The target is a YabP/YqfC family sporulation protein from Bacillota.

Target sequence: MQNEIRQSILTLENQSRLALTGVERVDSFSDREIRLTVGGKKARIEGSKLKVLSFSEGSGNFTASGNVDSIRFSQTVKGASHLFK

Starting antibody Fv, numbered sequentially along each chain: VH: DVQLQESGPSLVKPSQTLSLTCSVTGDSVSSEFWSWIRKFPGNRLEYMGYVDEDGDTGYNPSLKSRISITRDTSKNQYYLDLNSVTTEDTATYYCANVPRFYWGQGTLVTVSA VL: DIVLTQSPATLSVTPGNSVSLSCRASQSIINFLHWYQQKSHESPRLLIKYASSLASGIPSRFSGSGSGTDFTLSINSVETEDFGMYFCQQSYSELATFGGGTKLEIK

Structure prediction before any mutation:
């Protein structure tokens, strides 16, 4: 392995300021929802008045503000190759 | 690697529905955002809309009720239907996964009587 | 709608010289701005993502800078294969938008 396994750390202050590390890309966002890819998984942040404050693609550091109602992670569904295990 | 390939008619008559298919390999159509984008003569690009991993859609307001984007997860394909076309819909149509920066090769569709 | 305005529309340059292309957004998009190259009869090729990150396989003579509303694509020592169309694209809103493009041509 040429790269270290990237850590993902979530910090949420007062349900209103979020920082997440290990973010690979920002898939979409609006004032009500942010969708990210982190550690090969999908993350969804739902709320109101959401605003992305920063994203560094190189370091994977992501910050946002707003009223955060929920944060949800989902697994990546594997393709047909998993049928041969 | 992810590959996207457009297919469908190259000529459509005014007032008909333009229907295109995007075949996706290397990833699942049910797990990402999948978009249609077109390039007009004169090199203007227009984002038409997407279907997301939940099967929900978002459309460019300029296309309003004329556009429909759907998918078939069993075939790993997604589709564009554009109703009531006019000659102003003549363009090269691309399927794309914009968050991952993948593009198909594009297919020219001419709308002509 | 987030409008991206590219300038100049056409830029003529002698190979070996350096150029800068401008993209301006109608509102702040932070660094959610990406640059593509498109040659005739080809699909867009990603050059720069998130304002300044060089895409995989892209020569280091390409670089991007800016944040907020003003963005620049720079090409050091332009090569003959660099001629073509250049587009900026934002991913700050739910629906992407594109700039009108800059044509880079040989002087």
């Amino acid at each position: 392995m040429q790269n270290e396994i990237r850590q993902s750390i979530l910090t949420l202050e007062n349900q209103s300021r979020l920082a997440l590390t290990g973010v690979e890309r920002v898939d979409s966002f609006s004032d009500r929802e942010i969708r990210l890819t982190v550690g090969g998984k999908k993350a969804r942040i739902e709320g109101s008045k959401l605003k992305v404050l920063s994203f560094s693609e190189g370091s994977g550091n992501f910050t946002a503000s707003g009223n955060v109602d929920s944060i949800r992670f989902s697994q990546t569904v594997k393709g047909a190759s998993h049928l041969f295990k | 690697d992810v590959q996207l390939q457009e297919s469908g008619p190259s000529l459509v008559k005014p007032s008909q529905t333009l229907s295109l298919t995007c075949s996706v390999t290397g990833d699942s159509v049910s797990s990402e955002f999948w978009s249609w984008i077109r390039k007009f003569p004169g090199n203007r690009l227009e984002y038409m809309g997407y279907v997301d991993e939940d099967g929900d859609t978002g459309y460019n307001p300029s296309l309003k009720s004329r556009i429909s984007i759907t998918r078939d997860t069993s075939k790993n394909q997604y589709y564009l239907d554009l109703n009531s076309v006019t000659t102003e819909d003549t363009a090269t149509y691309y399927c794309a996964n914009v968050p991952r920066f993948y593009w198909g090769q594009g297919t020219l569709v001419t709308v002509s009587a | 709608d987030i409008v991206l305005t590219q300038s100049p529309a056409t830029l003529s340059v002698t190979p070996g010289n350096s150029v800068s292309l401008s993209c301006r957004a109608s509102q702040s998009i932070i660094n959610f701005l990406h640059w593509y190259q498109q040659k005739s009869h080809e699909s867009p090729r990603l050059l720069i993502k998130y304002a300044s990150s060089l895409a995989s396989g892209i020569p280091s003579r390409f670089s991007g800078s800016g944040s907020g509303t003003d963005f620049t694509l720079s090409i050091n020592s332009v090569e003959t294969e660099d001629f073509g169309m250049y587009f900026c694209q934002q991913s700050y809103s739910e629906l992407a938008t594109f700039g009108g493009g800059t044509k880079l041509e040989i002087k």

Every structure and every effect on binding described here comes from computation, not experiment.

Mutant 1 changes light serine 91 to glutamine and light tyrosine 92 to proline, in CDR-L3. The serine grazes target Phe29 and the tyrosine rests against it. Swapping in this pair is predicted to give a stronger binder, and it becomes the incumbent. Light Gln91 hydrogen-bonds to the backbone of target Asp27, while light Pro92 lies along target Val26, Ser28 and Phe29. A closer fit to this strand probably outweighs the packing lost elsewhere, at target Ser28 and Leu53.

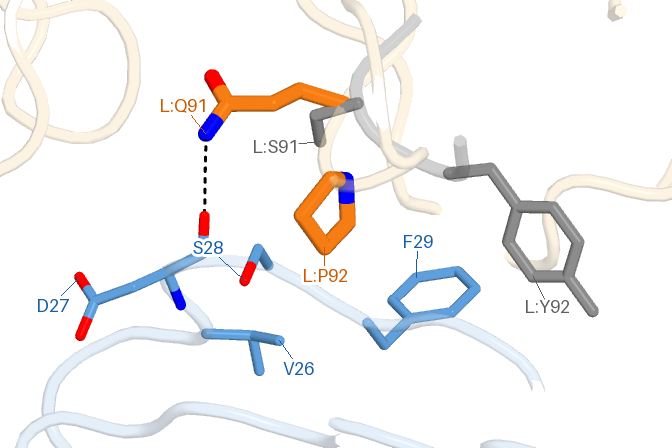
Light serine 91 to glutamine and tyrosine 92 to proline, with old side chains gray, new ones orange, and target Val26 through Phe29 blue. These views use one predicted model apiece and draw its polar contacts as dashes; only those that persist from model to model count as bonds in the text.

Mutant 2 changes heavy phenylalanine 33 to lysine in CDR-H1 and light isoleucine 30 to valine in CDR-L1. The old residues touch target Arg35 and Val52, respectively. Against the target, the pair makes for an essentially unchanged binder in the model, and the incumbent stays. Both new side chains make only glancing contact, and heavy Glu53 loses its salt bridge to target Arg44, so these interactions appear dispensable.

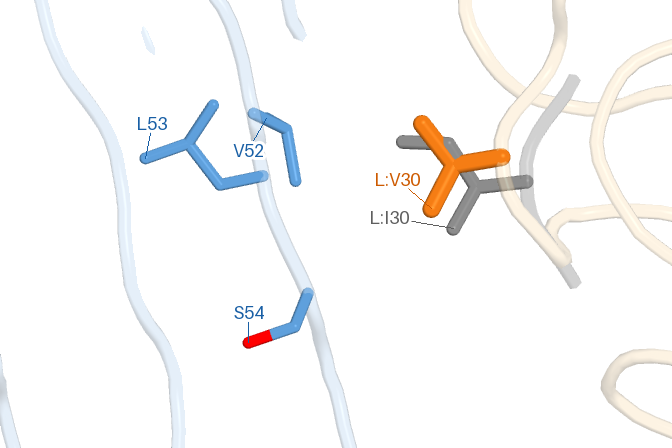
Light isoleucine 30 to valine, beside target Val52, Leu53 and Ser54.

Mutant 3 changes heavy glutamate 53 to tyrosine in CDR-H2 and light isoleucine 30 to methionine. The glutamate pairs with target Arg44, and the isoleucine touches target Val52. Should these be adopted, the target is expected to be held more weakly, so they are dropped. Heavy Tyr53 leans on target Lys42, and light Met30 on target Val52 and Leu53. Mutant 2 loses the same salt bridge harmlessly, so the contacts leave this decline unexplained.

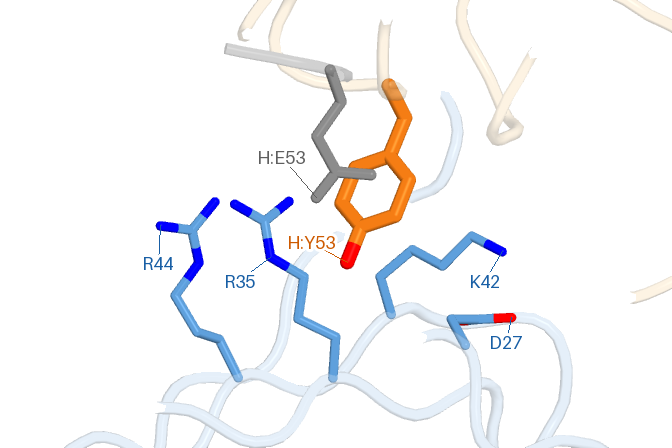
Heavy glutamate 53 to tyrosine, near target Arg35, Lys42 and Arg44.

Mutant 4 changes heavy phenylalanine 33 to aspartate, light phenylalanine 32 to isoleucine and light tyrosine 50 to lysine. Heavy Phe33 touches target Arg35, light Phe32 nestles among target Val26, Phe29, Val52 and Phe55, and light Tyr50, in CDR-L2, lies against target Phe55 and Glu57. When these mutations are modeled, the complex is greatly destabilized, and the incumbent stands. No reliable arrangement emerges. Removing aromatic rings from the hydrophobic patch is a plausible cause.

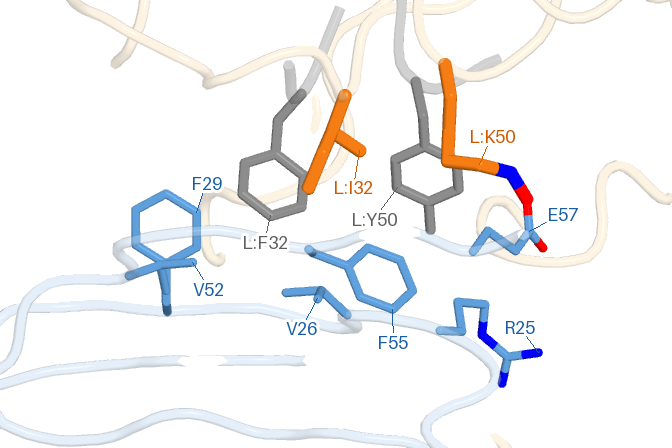
Light phenylalanine 32 to isoleucine and tyrosine 50 to lysine, with target Val26, Phe29, Val52, Phe55 and Glu57.

Mutant 5 changes heavy aspartate 54 to tyrosine and light asparagine 31 to valine. The aspartate bridges target Arg35 and Arg44, and the asparagine hydrogen-bonds to the backbone of target Phe55. Relative to the incumbent, the pair makes a roughly equivalent predicted binder and is not kept. Those bonds fade to faint contacts, and heavy Glu53 also releases target Arg44. Such polar bonds may gain little over contact with water.

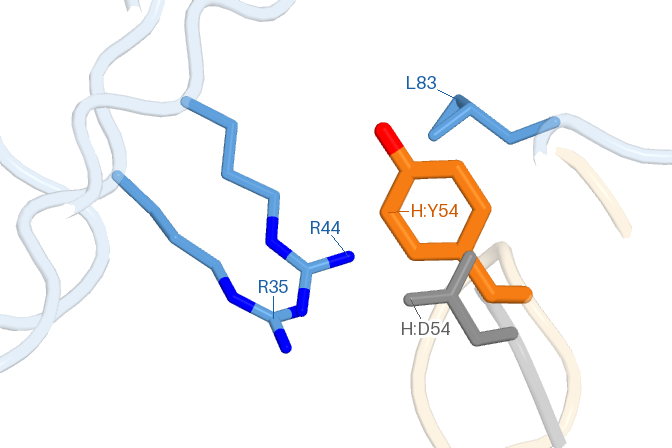
Heavy aspartate 54 to tyrosine, beside target Arg35 and Arg44.

Mutant 6 changes heavy serine 31 to glycine, heavy aspartate 52 to glutamate and light tyrosine 50 to tryptophan. The serine skims target Lys42 and Thr76, the aspartate pairs with target Arg35, and the tyrosine meets target Phe55 and Glu57. Swapping these in leaves a far weaker predicted binder, which is discarded. Heavy Glu52 and light Trp50 keep the old partners, heavy Gly31 has no lasting contact, and both heavy-chain salt bridges to target Arg44 disappear. Mutant 5 tolerates losing those bridges, so the cause may instead be added bulk or a looser loop.

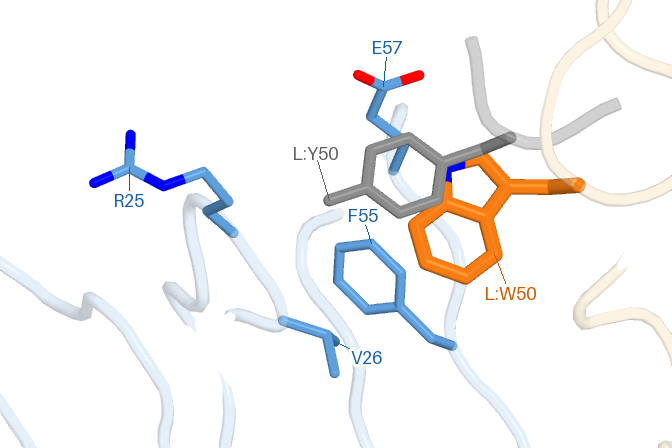
Light tyrosine 50 to tryptophan, beside target Phe55 and Glu57.

Mutant 7 changes heavy aspartate 52 to glutamine, heavy arginine 100 to glutamine and light tyrosine 50 to phenylalanine. The aspartate pairs with target Arg35, the CDR-H3 arginine presses against the like-charged target Arg25, and the tyrosine meets target Phe55 and Glu57. The set makes for a much worse predicted binder and is dropped. Its placement is too uncertain to read contacts, though the missing carboxylate or tyrosine hydroxyl could be responsible.

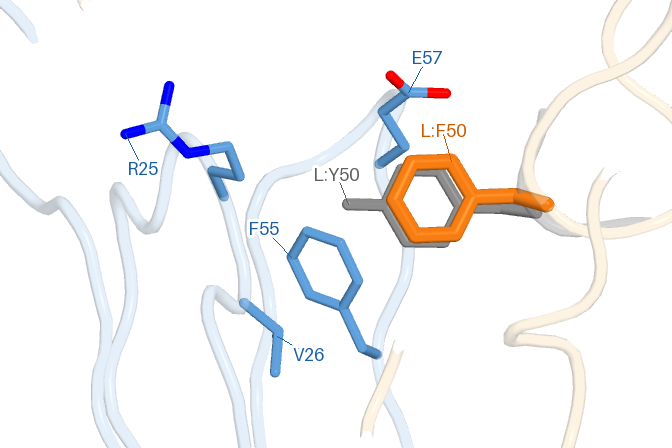
Light tyrosine 50 to phenylalanine, with target Arg25, Val26, Phe55 and Glu57.

Mutant 8 changes heavy serine 31 to arginine, heavy arginine 100 to serine and light phenylalanine 32 to tyrosine. The serine brushes target Lys42 and Thr76, the arginine meets target Arg25, and the phenylalanine occupies the hydrophobic patch. Should these be adopted, the predicted hold on the target is far weaker, so the incumbent remains. The model finds no dependable binding mode. A hydroxyl in the patch, or a positive charge near target Lys42, may be the obstacle.

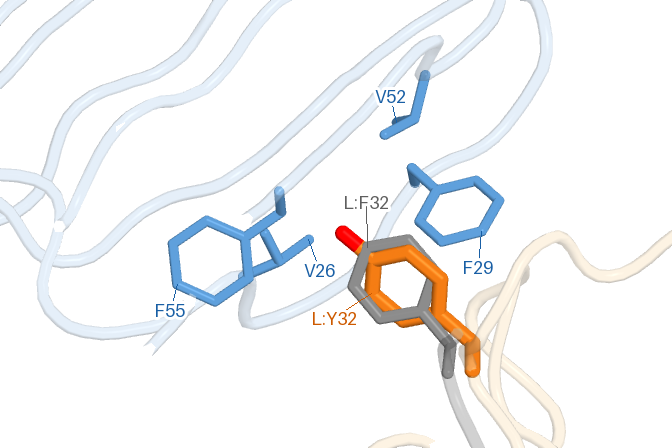
Light phenylalanine 32 to tyrosine, among target Val26, Phe29, Val52 and Phe55.

Mutant 9 changes heavy glutamate 53 to aspartate, light serine 53 to threonine and light proline 92 to tyrosine. The glutamate pairs with target Arg44, the serine hydrogen-bonds to target Glu57, and the proline covers target Val26, Ser28 and Phe29. When the set is modeled, the complex is destabilized, and nothing is kept. Heavy Asp53 switches to target Arg35, light Thr53 loses the hydrogen bond, and light Tyr92 reaches only target Phe29. This fits a role for the proline without isolating it.

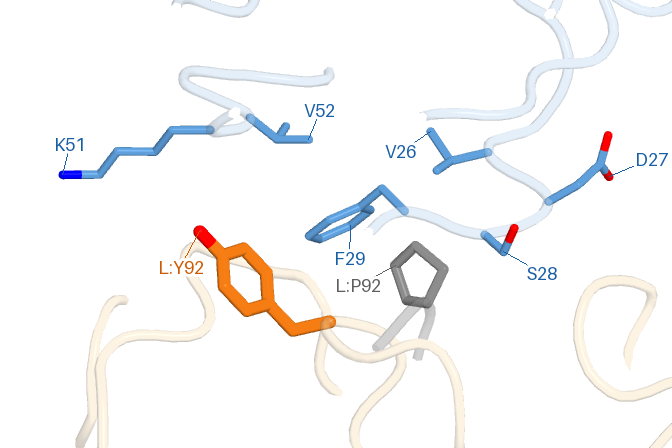
Light proline 92 to tyrosine, along target Val26 through Phe29.

Mutant 10 changes heavy phenylalanine 33 to arginine, heavy arginine 100 to glutamine and light serine 93 to lysine. The old residues touch target Arg35, Arg25 and, faintly, Phe29, respectively. Relative to the incumbent, this is a better predicted binder, and all three mutations carry forward. Heavy Gln100 still rests on target Arg25, while heavy Arg33 only grazes target Ser28. Light Lys93 lies against target Phe29, light Glu94 gains a backbone-to-backbone hydrogen bond with that residue, and light Pro92 adds target Asp27. Relieved charge repulsion and a snugger CDR-L3 are both likely contributors.

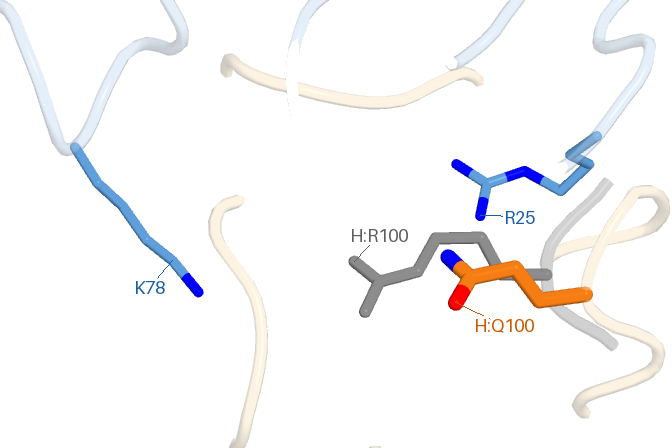
Heavy arginine 100 to glutamine, near target Arg25 and Lys78.

Mutant 11 changes heavy arginine 33 to leucine, light tyrosine 50 to glutamate and light proline 92 to serine. The arginine grazes target Ser28, the tyrosine meets target Phe55 and Glu57, and the proline spans target Val26 through Phe29, bonding to the latter's backbone. Swapping these in is predicted to weaken binding greatly, and they are dropped. No trustworthy geometry results. An acid facing target Glu57 and the loss of proline's rigidity are plausible reasons.

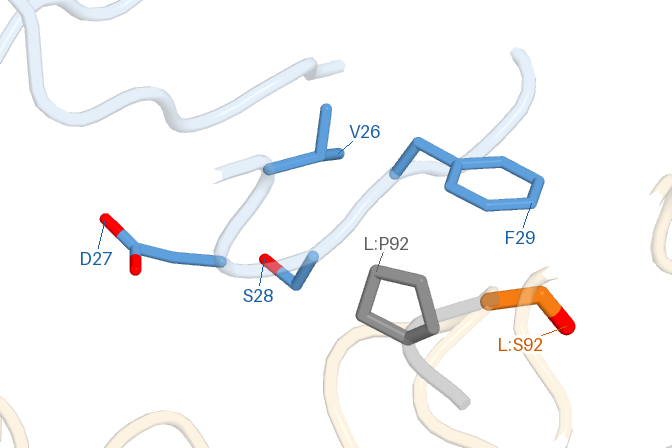
Light proline 92 to serine, along target Val26 through Phe29.

Mutant 12 changes heavy serine 31 to asparagine and heavy glutamate 53 to glutamine. The serine brushes target Lys42, and the glutamate now pairs with target Arg35. The pair makes for about the same predicted binding, and the incumbent stays. Heavy Asn31 contacts target Thr76 and Val77, hydrogen-bonding to the latter's backbone, while heavy Gln53 gives up the salt bridge. The effects may cancel, or both may be small.

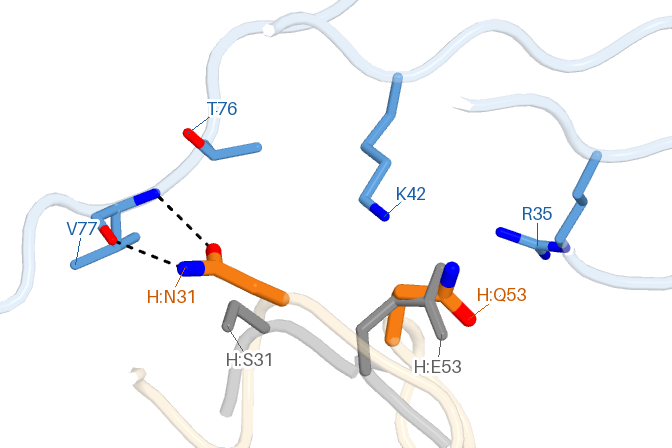
Heavy serine 31 to asparagine and glutamate 53 to glutamine, with target Arg35, Lys42, Thr76 and Val77.

Mutant 13 changes heavy serine 30 to lysine and light phenylalanine 32 to tyrosine. The serine has no consistent partner, while the phenylalanine fills the hydrophobic patch. Should these be adopted, the target is expected to be held far more weakly, so neither is kept. Heavy Lys30 reaches target Val77, light Tyr32 loses target Val52, and light Asn31 loses its bond to target Phe55. As in mutant 8, the hydroxyl probably suits these nonpolar surroundings poorly.

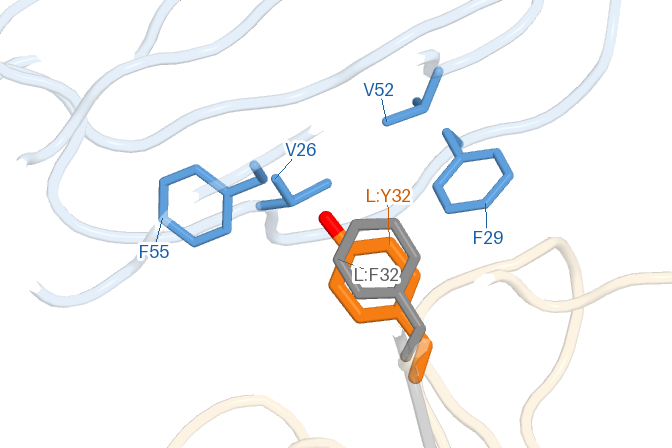
Light phenylalanine 32 to tyrosine, with target Val26, Phe29, Val52 and Phe55.

Mutant 14 changes light phenylalanine 32 to leucine and light glutamate 94 to aspartate. The former sits in the patch, and the latter shares a backbone hydrogen bond with target Phe29. When the pair is modeled, the complex is destabilized, and the incumbent stands. Light Leu32 misses target Val52, light Asp94 loses the bond, and light Pro92 sheds most of its packing. New hydrogen bonds from CDR-L2 to target Val26 and Glu57 apparently cannot compensate.

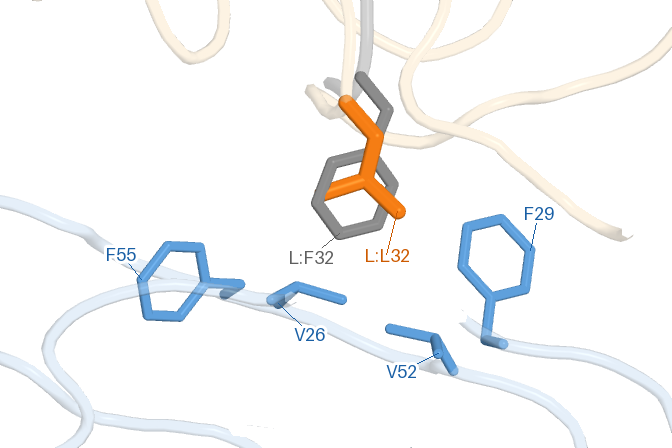
Light phenylalanine 32 to leucine, among target Val26, Phe29, Val52 and Phe55.

Mutant 15 changes heavy glutamate 53 to aspartate and light phenylalanine 32 to serine. The old residues engage target Arg35 and the hydrophobic patch, respectively. Relative to the incumbent, this is a far poorer predicted binder and is discarded. Heavy Asp53 keeps the salt bridge, but light Ser32 makes no lasting contact, and heavy Arg33 approaches the like-charged target Arg35. The vacated patch is the likeliest cause.

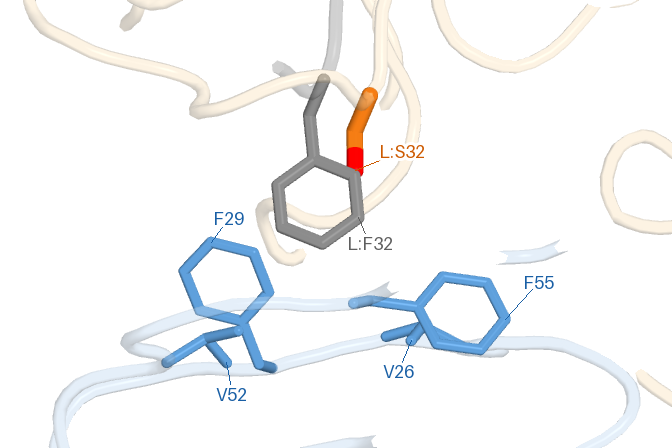
Light phenylalanine 32 to serine, with target Val26, Phe29, Val52 and Phe55.

The best design is mutant 10, which carries heavy Arg33 and Gln100 with light Gln91, Pro92 and Lys93. Its interface is confidently modeled, and it is predicted to bind far better than the starting antibody.

Final sequence: VH: DVQLQESGPSLVKPSQTLSLTCSVTGDSVSSERWSWIRKFPGNRLEYMGYVDEDGDTGYNPSLKSRISITRDTSKNQYYLDLNSVTTEDTATYYCANVPQFYWGQGTLVTVSA VL: DIVLTQSPATLSVTPGNSVSLSCRASQSIINFLHWYQQKSHESPRLLIKYASSLASGIPSRFSGSGSGTDFTLSINSVETEDFGMYFCQQQPKELATFGGGTKLEIK

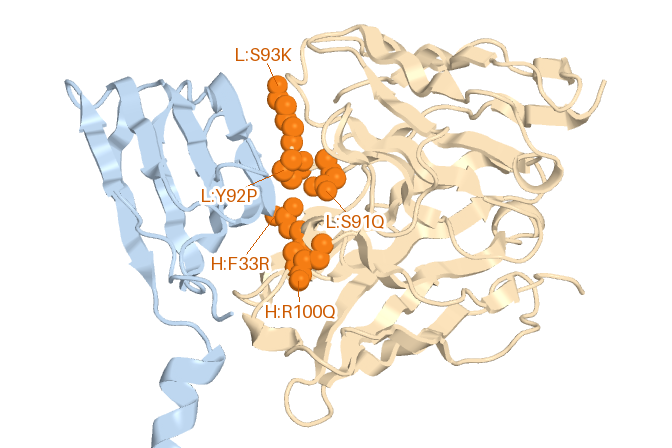
The final complex, with the target pale blue, the binder pale orange and the side chains that differ from the start as orange spheres.

The predictions favor phenylalanine at light 32, set among target Val26, Phe29, Val52 and Phe55, and tyrosine at light 50 against target Phe55 and Glu57. Every mutant replacing either fares worse, although each carries other mutations too. They also favor a CDR-L3 that hugs target Val26 through Phe29, with glutamine at light 91, proline at 92, lysine at 93 and backbone hydrogen bonds to target Phe29.

On the heavy chain, the favored design places neutral glutamine at 100 beside target Arg25, glutamate at 32 by target Arg25 and Lys42, and acids at 52 to 54 by target Arg35 and Arg44. Heavy 33, 53 and 54 tolerate some change, whereas both mutants altering heavy Asp52 fare badly, each alongside a light Tyr50 mutation. The predictions argue against smaller or more polar residues at light 32, replacing light Tyr50 or Pro92, and probably a positive charge against target Arg25.